# Reading a Ferredoxin-Type Surface Through an Antibody's Side Chains

## The site and the starting binder

The target is a 4Fe-4S ferredoxin-type domain-containing protein from Pseudomonadota, and the sequence shown may be only one domain of it. Such domains typically use cysteines to hold iron-sulfur clusters that carry electrons.

Target sequence: MPQIDRNRCEGKDDCVRVCPYQVFEVRRMDAEDFSELSFKGKVKAVLHGRMTAYTPAADACRACGLCVTACPEDAIRLVKNPARQAQPAATE

The site is mixed. Val18, Leu66, Val68 and Ala70 offer nonpolar helix surface, Pro20 and Tyr21 form a loop edge, and Arg77, Lys80, Asp14 and Asp74 bring charge. The binder is an antibody Fv, with residues numbered sequentially along each chain.

Starting binder, VH and VL: VH: EVQLVQSGAEVKKPGESLKISCKGSGYNSIELQIGWVRQMPGKGLEWMGVILVKGSLTRYSPSFQGQVTISADKSISTAYLQWSSLKASDTAMYYCAREQFTDFDDYYYAIIDVWGKGTTVTVSS VL: QSVLTQPPSASGTPGQRVTISCSGSSSKFEDYVVYWYQQLPGTAPKLFIYRNNDRPSGVPDRFSGSKSGTSASLAISGLRSEDEADYYCAASGPTDTDAVFGTGTKVTVL

Backbone model:
């Protein structure tokens, strides 16, 4: 599943355009996410209208790598089996 | 079986244009990434850039930005490498290659795993 | 841009072990994954090692890879005449997907 470095992401839509599984949404950054940026990250985010990429359909990701290759800011990497999803812990 | 079929050898004069091709087969076409690699006579391998065939999005090595055009026709899973005006220094072997992501440890990484046989381009007066 | 440095040549007699180094100039190399290619004369490169030390199906087990810190190695044990070729390392990072090839090593079997 994609992992986005919000300090590097400039809210461009390249990841949205190339993803065949519609994993990404570019929108205005949540206040909590903005507060967690570095000082330089906050300055950069303001300059780009506080836009960033989110992964609302992360479960649809097939790790093809198109988003990694396409990102002009090198802000995306693909992680294997991320253990920290917002979903409840699964039994089984 | 995954294959990359490249167009035939080219003999050209300086100043002529050229477009060579690389057709992929046996792939999931929506995920296809095709890179181009130059090898000058007696020299090493040089990565030129990559195209995401479905989205027609291209990323160039800084050394080749503005020197060549990489393009694609997604309907036939074909990538192209193109010169508007060839120079003698463009004489080389040109490989296309599939870039694929594979996992290692916690992350996925790009790898060139399938190569075409190459297209020889000779530019001489 | 990053450069992966290899010795220009290496040699051995049949049955010997030959080791080829690959070193990166950037500290980011520690986070990279290394790949190795064999190029026989007049042919396209062929993937011989991926994920630092894995072999694709069909590659003899006398070829092995390793990576430590800022350096990686390809070792050829039990050197054979058919191993005479050019060998290239390559590397990629989790976000930096531009392929960077090593300078290449010509292996000669004496």
């Amino acid at each position: 599943m994609p992992q986005i470095d919000r300090n590097r992401c400039e809210g461009k839509d390249d990841c949205v355009r190339v993803c065949p599984y519609q994993v990404f949404e570019v929108r205005r950054m949540d206040a909590e996410d903005f507060s967690e940026l570095s000082f330089k990250g906050k300055v950069k985010a303001v300059l780009h209208g506080r836009m960033t990429a989110y992964t609302p359909a992360a479960d649809a990701c097939r790790a093809c790598g198109l988003c990694v290759t396409a990102c002009p800011e090198d802000a995306i990497r693909l992680v294997k089996n991320p253990a920290r999803q917002a979903q409840p812990a699964a039994t089984e | 079986e995954v294959q990359l079929v490249q167009s035939g050898a080219e003999v050209k004069k300086p100043g002529e244009s050229l477009k060579i091709s690389c057709k992929g087969s046996g792939y999931n076409s929506i995920e296809l990434q095709i890179g181009w690699v130059r090898q000058m006579p007696g020299k090493g391998l040089e990565w030129m850039g990559v195209i995401l065939v479905k989205g027609s999005l291209t990323r160039y090595s800084p050394s080749f930005q503005g020197q060549v055009t990489i393009s694609a026709d997604k309907s036939i899973s074909t990538a192209y490498l193109q010169w508007s005006s060839l120079k003698a220094s463009d004489t080389a072997m040109y490989y296309c290659a599939r870039e694929q992501f594979t996992d290692f440890d916690d992350y996925y990484y790009a790898i060139i795993d399938v190569w075409g046989k190459g297209t020889t381009v000779t530019v001489s007066s | 841009q990053s450069v992966l440095t290899q010795p220009p040549s290496a040699s051995g007699t049949p049955g010997q072990r030959v080791t080829i180094s690959c070193s990166g100039s950037s500290s980011k190399f520690e986070d990279y994954v290394v790949y190795w290619y064999q190029q026989l004369p007049g042919t396209a490169p062929k993937l011989f090692i991926y994920r630092n030390n894995d072999r694709p199906s069909g590659v003899p087990d006398r070829f092995s890879g390793s990576k430590s810190g800022t350096s990686a190695s390809l070792a050829i044990s039990g050197l054979r005449s058919e191993d005479e070729a050019d060998y290239y390392c390559a590397a990629s990072g989790p976000t930096d997907t531009d392929a960077v090839f090593g300078t290449g090593t010509k292996v000669t079997v004496l």

In the starting model, VH covers most of the site, while VL touches Val68, Asp74 and Arg77. Both the structures and the binding effects described here are computed, believable perhaps, but not measured.

## Cys64, Pro20 and the neighbouring strand

The first mutant is VH Phe101Leu. In this model, Phe101Leu appears to leave the binder much worse at binding the target, so the parent sequence stands. Phe101, in CDR-H3, rests on target Cys64, Gly65 and Val68. The mutant's interface is not modelled reliably, so its contacts cannot be compared. Leucine is also nonpolar, which suggests that the aromatic ring itself matters.

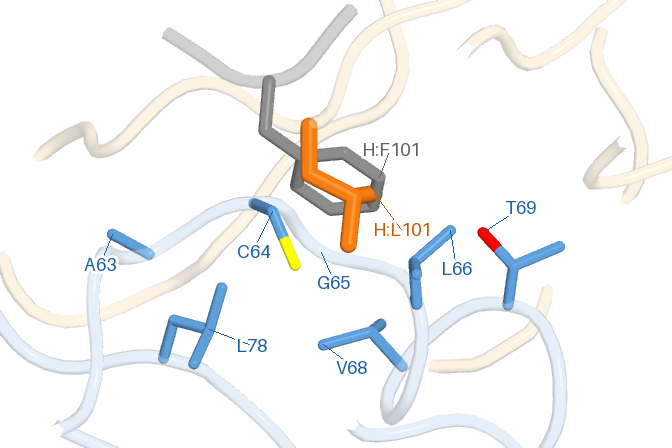
VH Phe101Leu near target Cys64, Gly65 and Val68, with the old side chain gray, the new one orange and the target's residues blue. Each close-up shows one of several predicted models, with close polar atoms joined by dashes; some don't hold up in repeat predictions, and the text doesn't count them.

The next mutant is VH Ile30Asp. The predicted binding call for Ile30Asp against the target is a large loss, and the change is dropped. Ile30, in CDR-H1, sits against target Pro20. No dependable placement emerges for the aspartate, but a likely reason is that it puts a negative charge where a nonpolar side chain met a nonpolar proline.

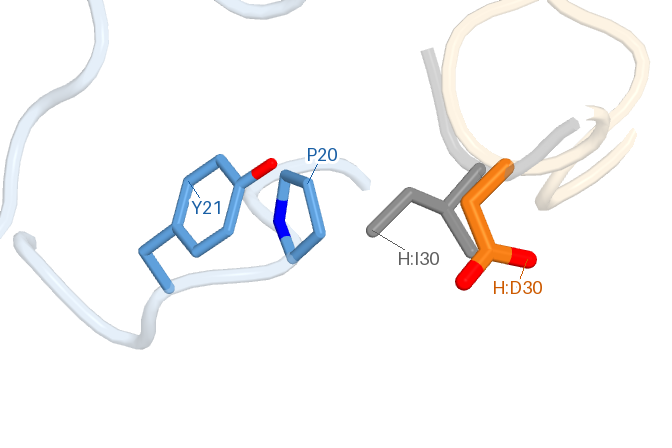
VH Ile30Asp beside target Pro20 and Tyr21.

Two changes come together next: VH Gly55Thr and VL Thr95Trp. The Gly55Thr/Thr95Trp variant should bind the target far less tightly than the parent sequence, which is kept. Gly55 has no steady contact with the target, whereas Thr95, in CDR-L3, touches target Asp74 and Arg77. The mutant's pose is too uncertain to show which change does the harm.

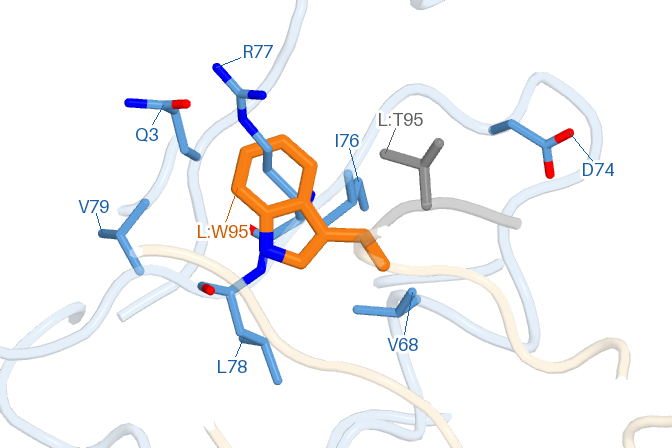
VL Thr95Trp near target Asp74 and Arg77.

VH Tyr108Phe removes a single hydroxyl. Scoring Tyr108Phe suggests much poorer binding to the target, and the parent sequence remains in place. Tyr108, in CDR-H3, lies along target Ala63, Leu78, Val79 and Lys80, and its backbone hydrogen-bonds with that of Leu78. None of these contacts clearly depends on the hydroxyl, and the mutant's pose is unreliable, so the size of the loss is unexplained.

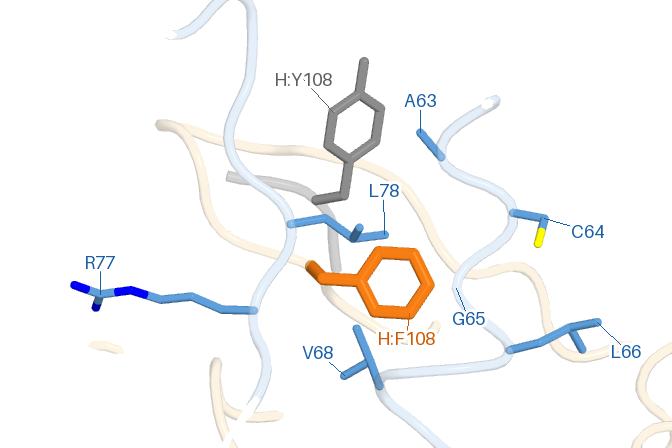
VH Tyr108Phe near target Ala63 and Leu78.

## The helix face at Asp14 and Val18

VH Leu57Ala trims a side chain in CDR-H2. For the Leu57Ala variant, the predicted strength of binding grows, and the mutant becomes the parent sequence. Leu57 touches target Asp14, Val18 and Ala70; Ala57 keeps only Ala70. Fewer contacts accompany a better prediction, perhaps because leucine is a poor partner for the charge on Asp14.

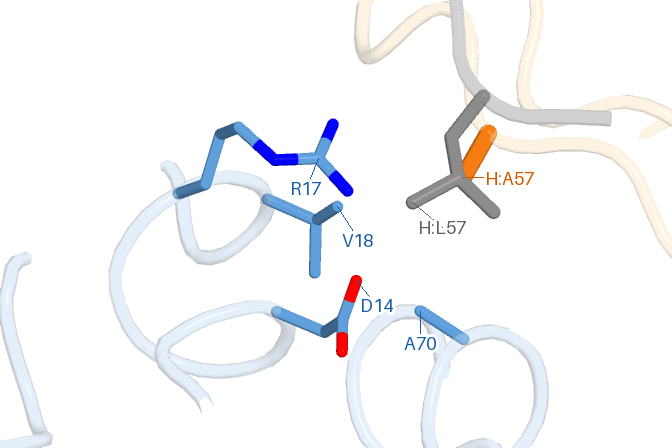
VH Leu57Ala near target Asp14, Val18 and Ala70.

The next mutant combines VH Leu52Ile, VH Ala57Lys and VL Asp96Ile. Engagement of the target by the Leu52Ile/Ala57Lys/Asp96Ile variant is predicted to intensify, and all three changes are carried forward. Ile52 keeps Leu52's contacts with target Val18, Leu66 and Thr69 and adds Ala70. Lys57 forms a salt bridge with Asp14 and also touches Val18 and Ala70. In VL, Asp96 had been a negative charge close to target Asp74; Ile96 contacts that residue without the repulsion. VL Pro94 loses its contact with Arg77. Better charge matching is a reasonable explanation, but the three changes share the credit.

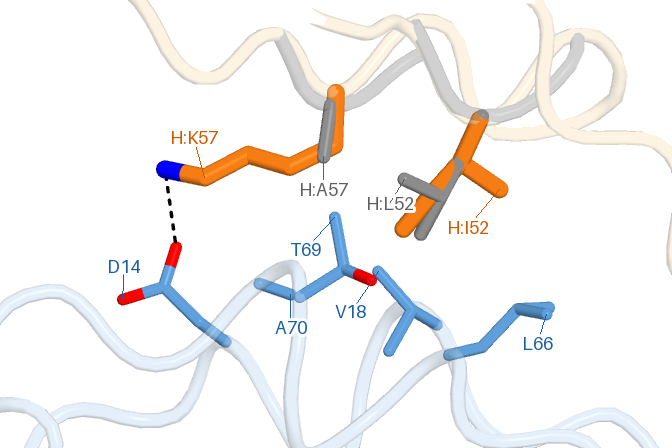
VH Leu52Ile and Ala57Lys near target Asp14, Val18, Leu66, Thr69 and Ala70.

## The strand at Arg77

Here VH Tyr107Phe is paired with VL Thr95Tyr. In this model, Tyr107Phe/Thr95Tyr appears to leave the binder no better or worse at binding the target, so neither change is kept. Tyr107, in CDR-H3, hydrogen-bonds to target Arg77 and packs against it and Val79. Phe107 keeps the packing and reaches Gln85, but loses the hydrogen bond. Tyr95 makes one to Arg77 instead, and touches Ala75 and Ile76. The exchange of one hydrogen bond for another may explain the balance.

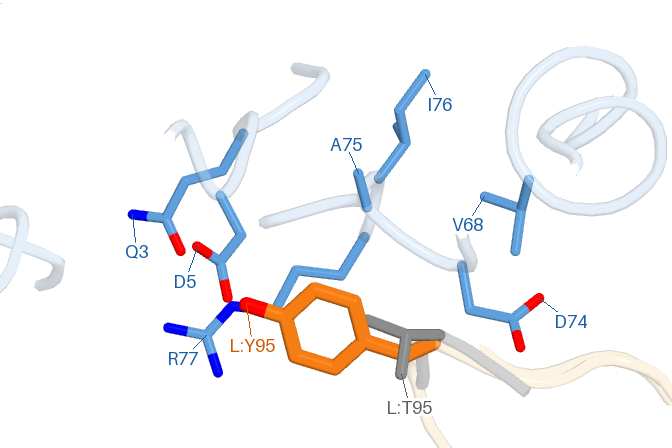
VL Thr95Tyr near target Ala75, Ile76 and Arg77.

VH Tyr107Glu tests the same position alone. The predicted binding call for Tyr107Glu against the target is no change, and the parent sequence stays. Glu107 gives up the tyrosine's packing on Arg77 and Val79, along with its hydrogen bond, but gains a salt bridge with Arg77. That opposite-charge pairing plausibly makes up for the lost contact.

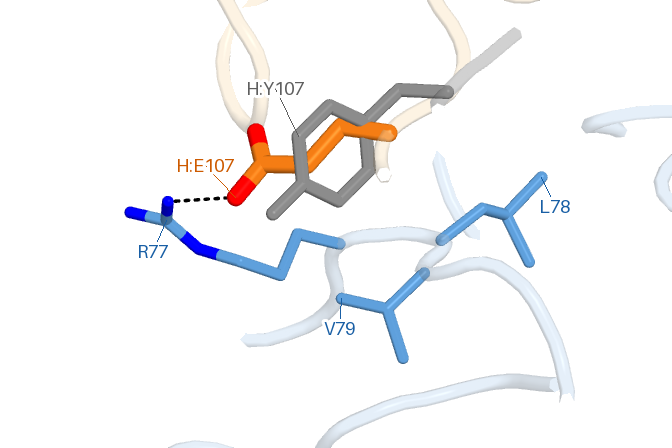
VH Tyr107Glu near target Arg77 and Val79.

## The Val68 and Thr69 patch, and Asp74

Three changes arrive together: VH Val50Ser, VH Phe101Met and VL Thr97Val. The Val50Ser/Phe101Met/Thr97Val variant should bind the target less tightly than the parent sequence, which is retained. Residue 50 has only marginal contact with target Thr69 before and after. Met101 keeps Cys64 and Gly65 but loses Val68, while Val97 settles more firmly on Val68 and Thr69. Losing the aromatic ring at 101 may contribute, though the changes cannot be separated.

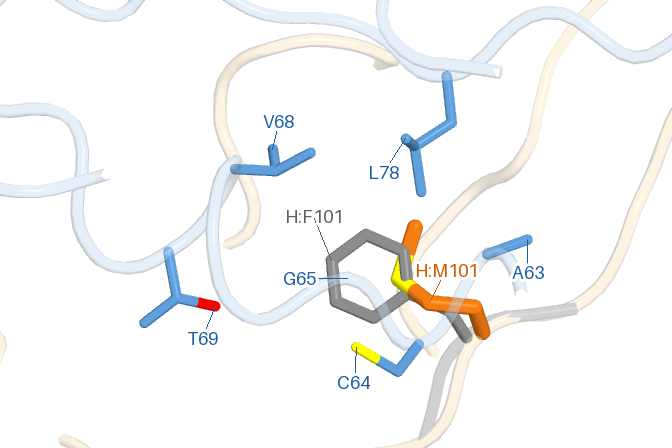
VH Phe101Met near target Cys64, Gly65 and Val68.

VH Ile52Val shortens a CDR-H2 side chain slightly. Scoring Ile52Val suggests unchanged binding to the target, and the change is not adopted. Val52 keeps target Val18, Leu66 and Thr69 but loses Ala70. Nearby, VH Lys54 gains a hydrogen bond to the backbone of Arg17 and a contact with Pro20, which may offset the loss.

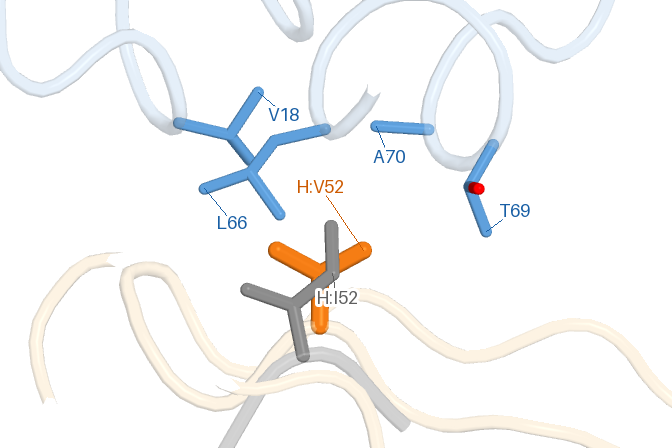
VH Ile52Val near target Val18, Leu66, Thr69 and Ala70.

VH Arg59Phe replaces a charged CDR-H2 side chain with an aromatic one. For the Arg59Phe variant, the predicted strength of binding shrinks sharply, and the parent sequence is unchanged. Arg59 forms a salt bridge with target Asp74 and hydrogen-bonds to the backbone of Cys71. Phe59 instead rests on Thr69 and Ala70. It cannot replace the arginine's charge, which probably accounts for much of the loss.

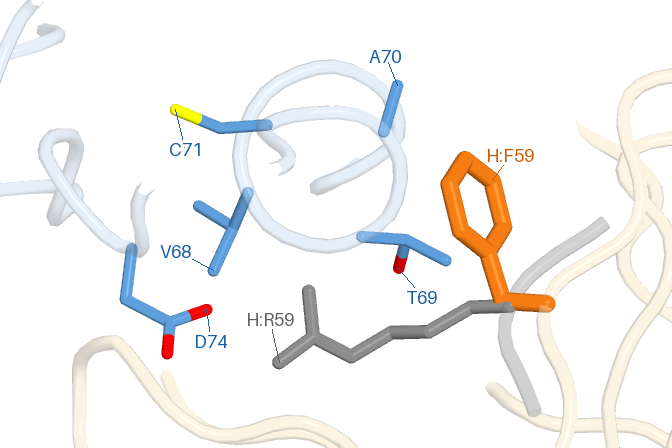
VH Arg59Phe near target Thr69, Ala70, Cys71 and Asp74.

VH Ile52Tyr and VH Phe101Tyr are tried together. Engagement of the target by the Ile52Tyr/Phe101Tyr variant is predicted to wane, so both are set aside. Tyr52 holds target Val18 and Leu66 but loses Thr69 and Ala70. Tyr101 exchanges Val68 for Leu78. VH Ile30 also loses Pro20, and VL Ile96 loses Asp74. Added polarity on a largely nonpolar patch may hurt, but the blame cannot be divided.

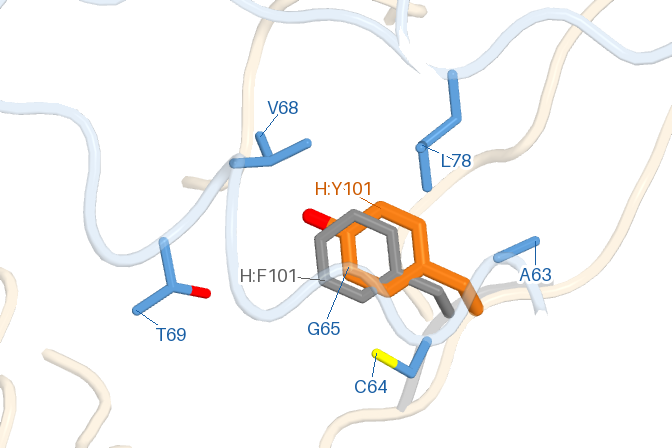
VH Phe101Tyr near target Cys64, Gly65, Val68 and Leu78.

## The edges at Pro20 and Lys80

The next mutant joins VH Ile30Val to VH Asp103Tyr. In this model, Ile30Val/Asp103Tyr appears to leave the binder better at binding the target, and it becomes the new parent sequence. Val30 still sits on target Pro20. In CDR-H3, Asp103 made a salt bridge with target Lys80; Tyr103 keeps contact with that lysine but not the salt bridge. A backbone hydrogen bond between VH Asp106 and Lys80 also disappears. The listed contacts do not explain the gain, nor show which change brings it.

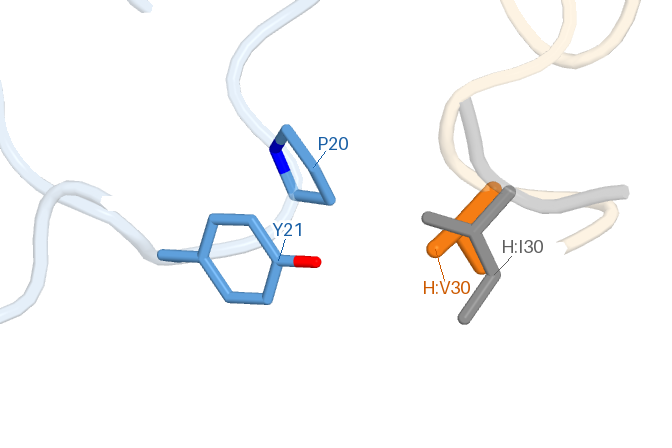
VH Ile30Val near target Pro20 and Tyr21.

VH Tyr103Ala and VH Tyr108Phe follow as a pair. The predicted binding call for Tyr103Ala/Tyr108Phe against the target is a loss, and the parent sequence holds. Ala103 has little contact left with Lys80, while Phe108 keeps every contact of Tyr108. VH Asp106 regains its backbone hydrogen bond with Lys80 and adds a salt bridge with Arg84. The missing ring at 103 is a plausible cause, but Tyr108Phe was also costly alone.

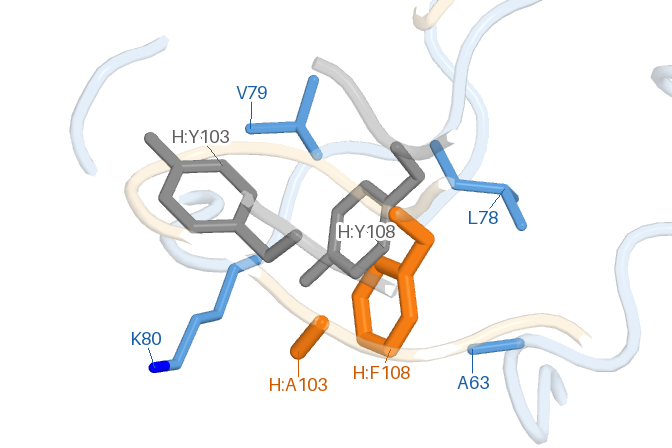
VH Tyr103Ala and Tyr108Phe near target Ala63, Leu78, Val79 and Lys80.

Another mutant brings VH Phe101Asn, VH Tyr103Glu and VL Thr95Asp. The Phe101Asn/Tyr103Glu/Thr95Asp variant should bind the target far less tightly than the parent sequence, which stays as it was. No trustworthy interface is modelled. The new acids would lie near target Lys80 and Arg77, where their charge is not an obvious fault, so the polar asparagine in place of Phe101 is a likelier suspect, though unproven.

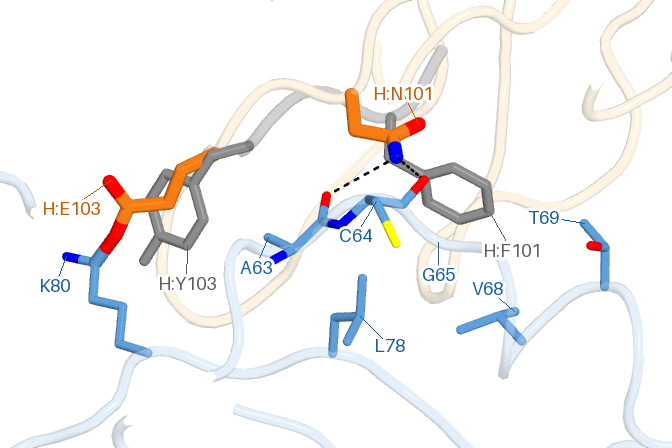
VH Phe101Asn and Tyr103Glu near target Cys64, Gly65, Val68 and Lys80.

## The resulting binder

The best design is therefore the Ile30Val/Asp103Tyr mutant, predicted to bind far better than the start. It carries VH Ile30Val, Leu52Ile, Leu57Lys and Asp103Tyr, and VL Asp96Ile.

Final binder, VH and VL: VH: EVQLVQSGAEVKKPGESLKISCKGSGYNSVELQIGWVRQMPGKGLEWMGVIIVKGSKTRYSPSFQGQVTISADKSISTAYLQWSSLKASDTAMYYCAREQFTYFDDYYYAIIDVWGKGTTVTVSS VL: QSVLTQPPSASGTPGQRVTISCSGSSSKFEDYVVYWYQQLPGTAPKLFIYRNNDRPSGVPDRFSGSKSGTSASLAISGLRSEDEADYYCAASGPTITDAVFGTGTKVTVL

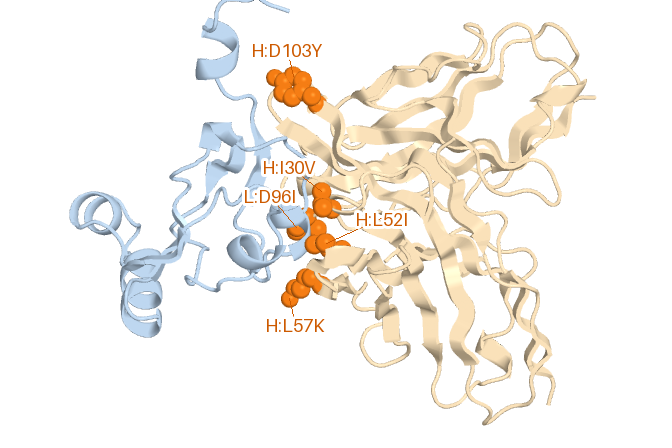
The whole final complex, with the target pale blue, the binder pale orange and the side chains that differ from the start shown as orange spheres.

## What this target wants from a binder

The predictions favor a nonpolar centre ringed by matched charges. VH 101 should stay phenylalanine: leucine fails alone, and methionine, tyrosine and asparagine all appear in weaker combinations. VH 52 suits a compact, branched nonpolar side chain; isoleucine and valine look equivalent, while tyrosine is doubtful. VH 30 needs a small nonpolar side chain against Pro20, not an acid.

Around this centre, VH 59 should keep its arginine for Asp74. VH 57 favors lysine near Asp14 over leucine, and VL 96 is better without an acid beside Asp74, though lysine and isoleucine arrived together. VH 107 is flexible, provided it can engage Arg77. Tyrosine looks best at VH 103 against Lys80 and should be kept at VH 108, although the contacts explain neither preference fully. At VL 95, tyrosine seems tolerable, while tryptophan and aspartate appear only in poor combinations and remain unresolved.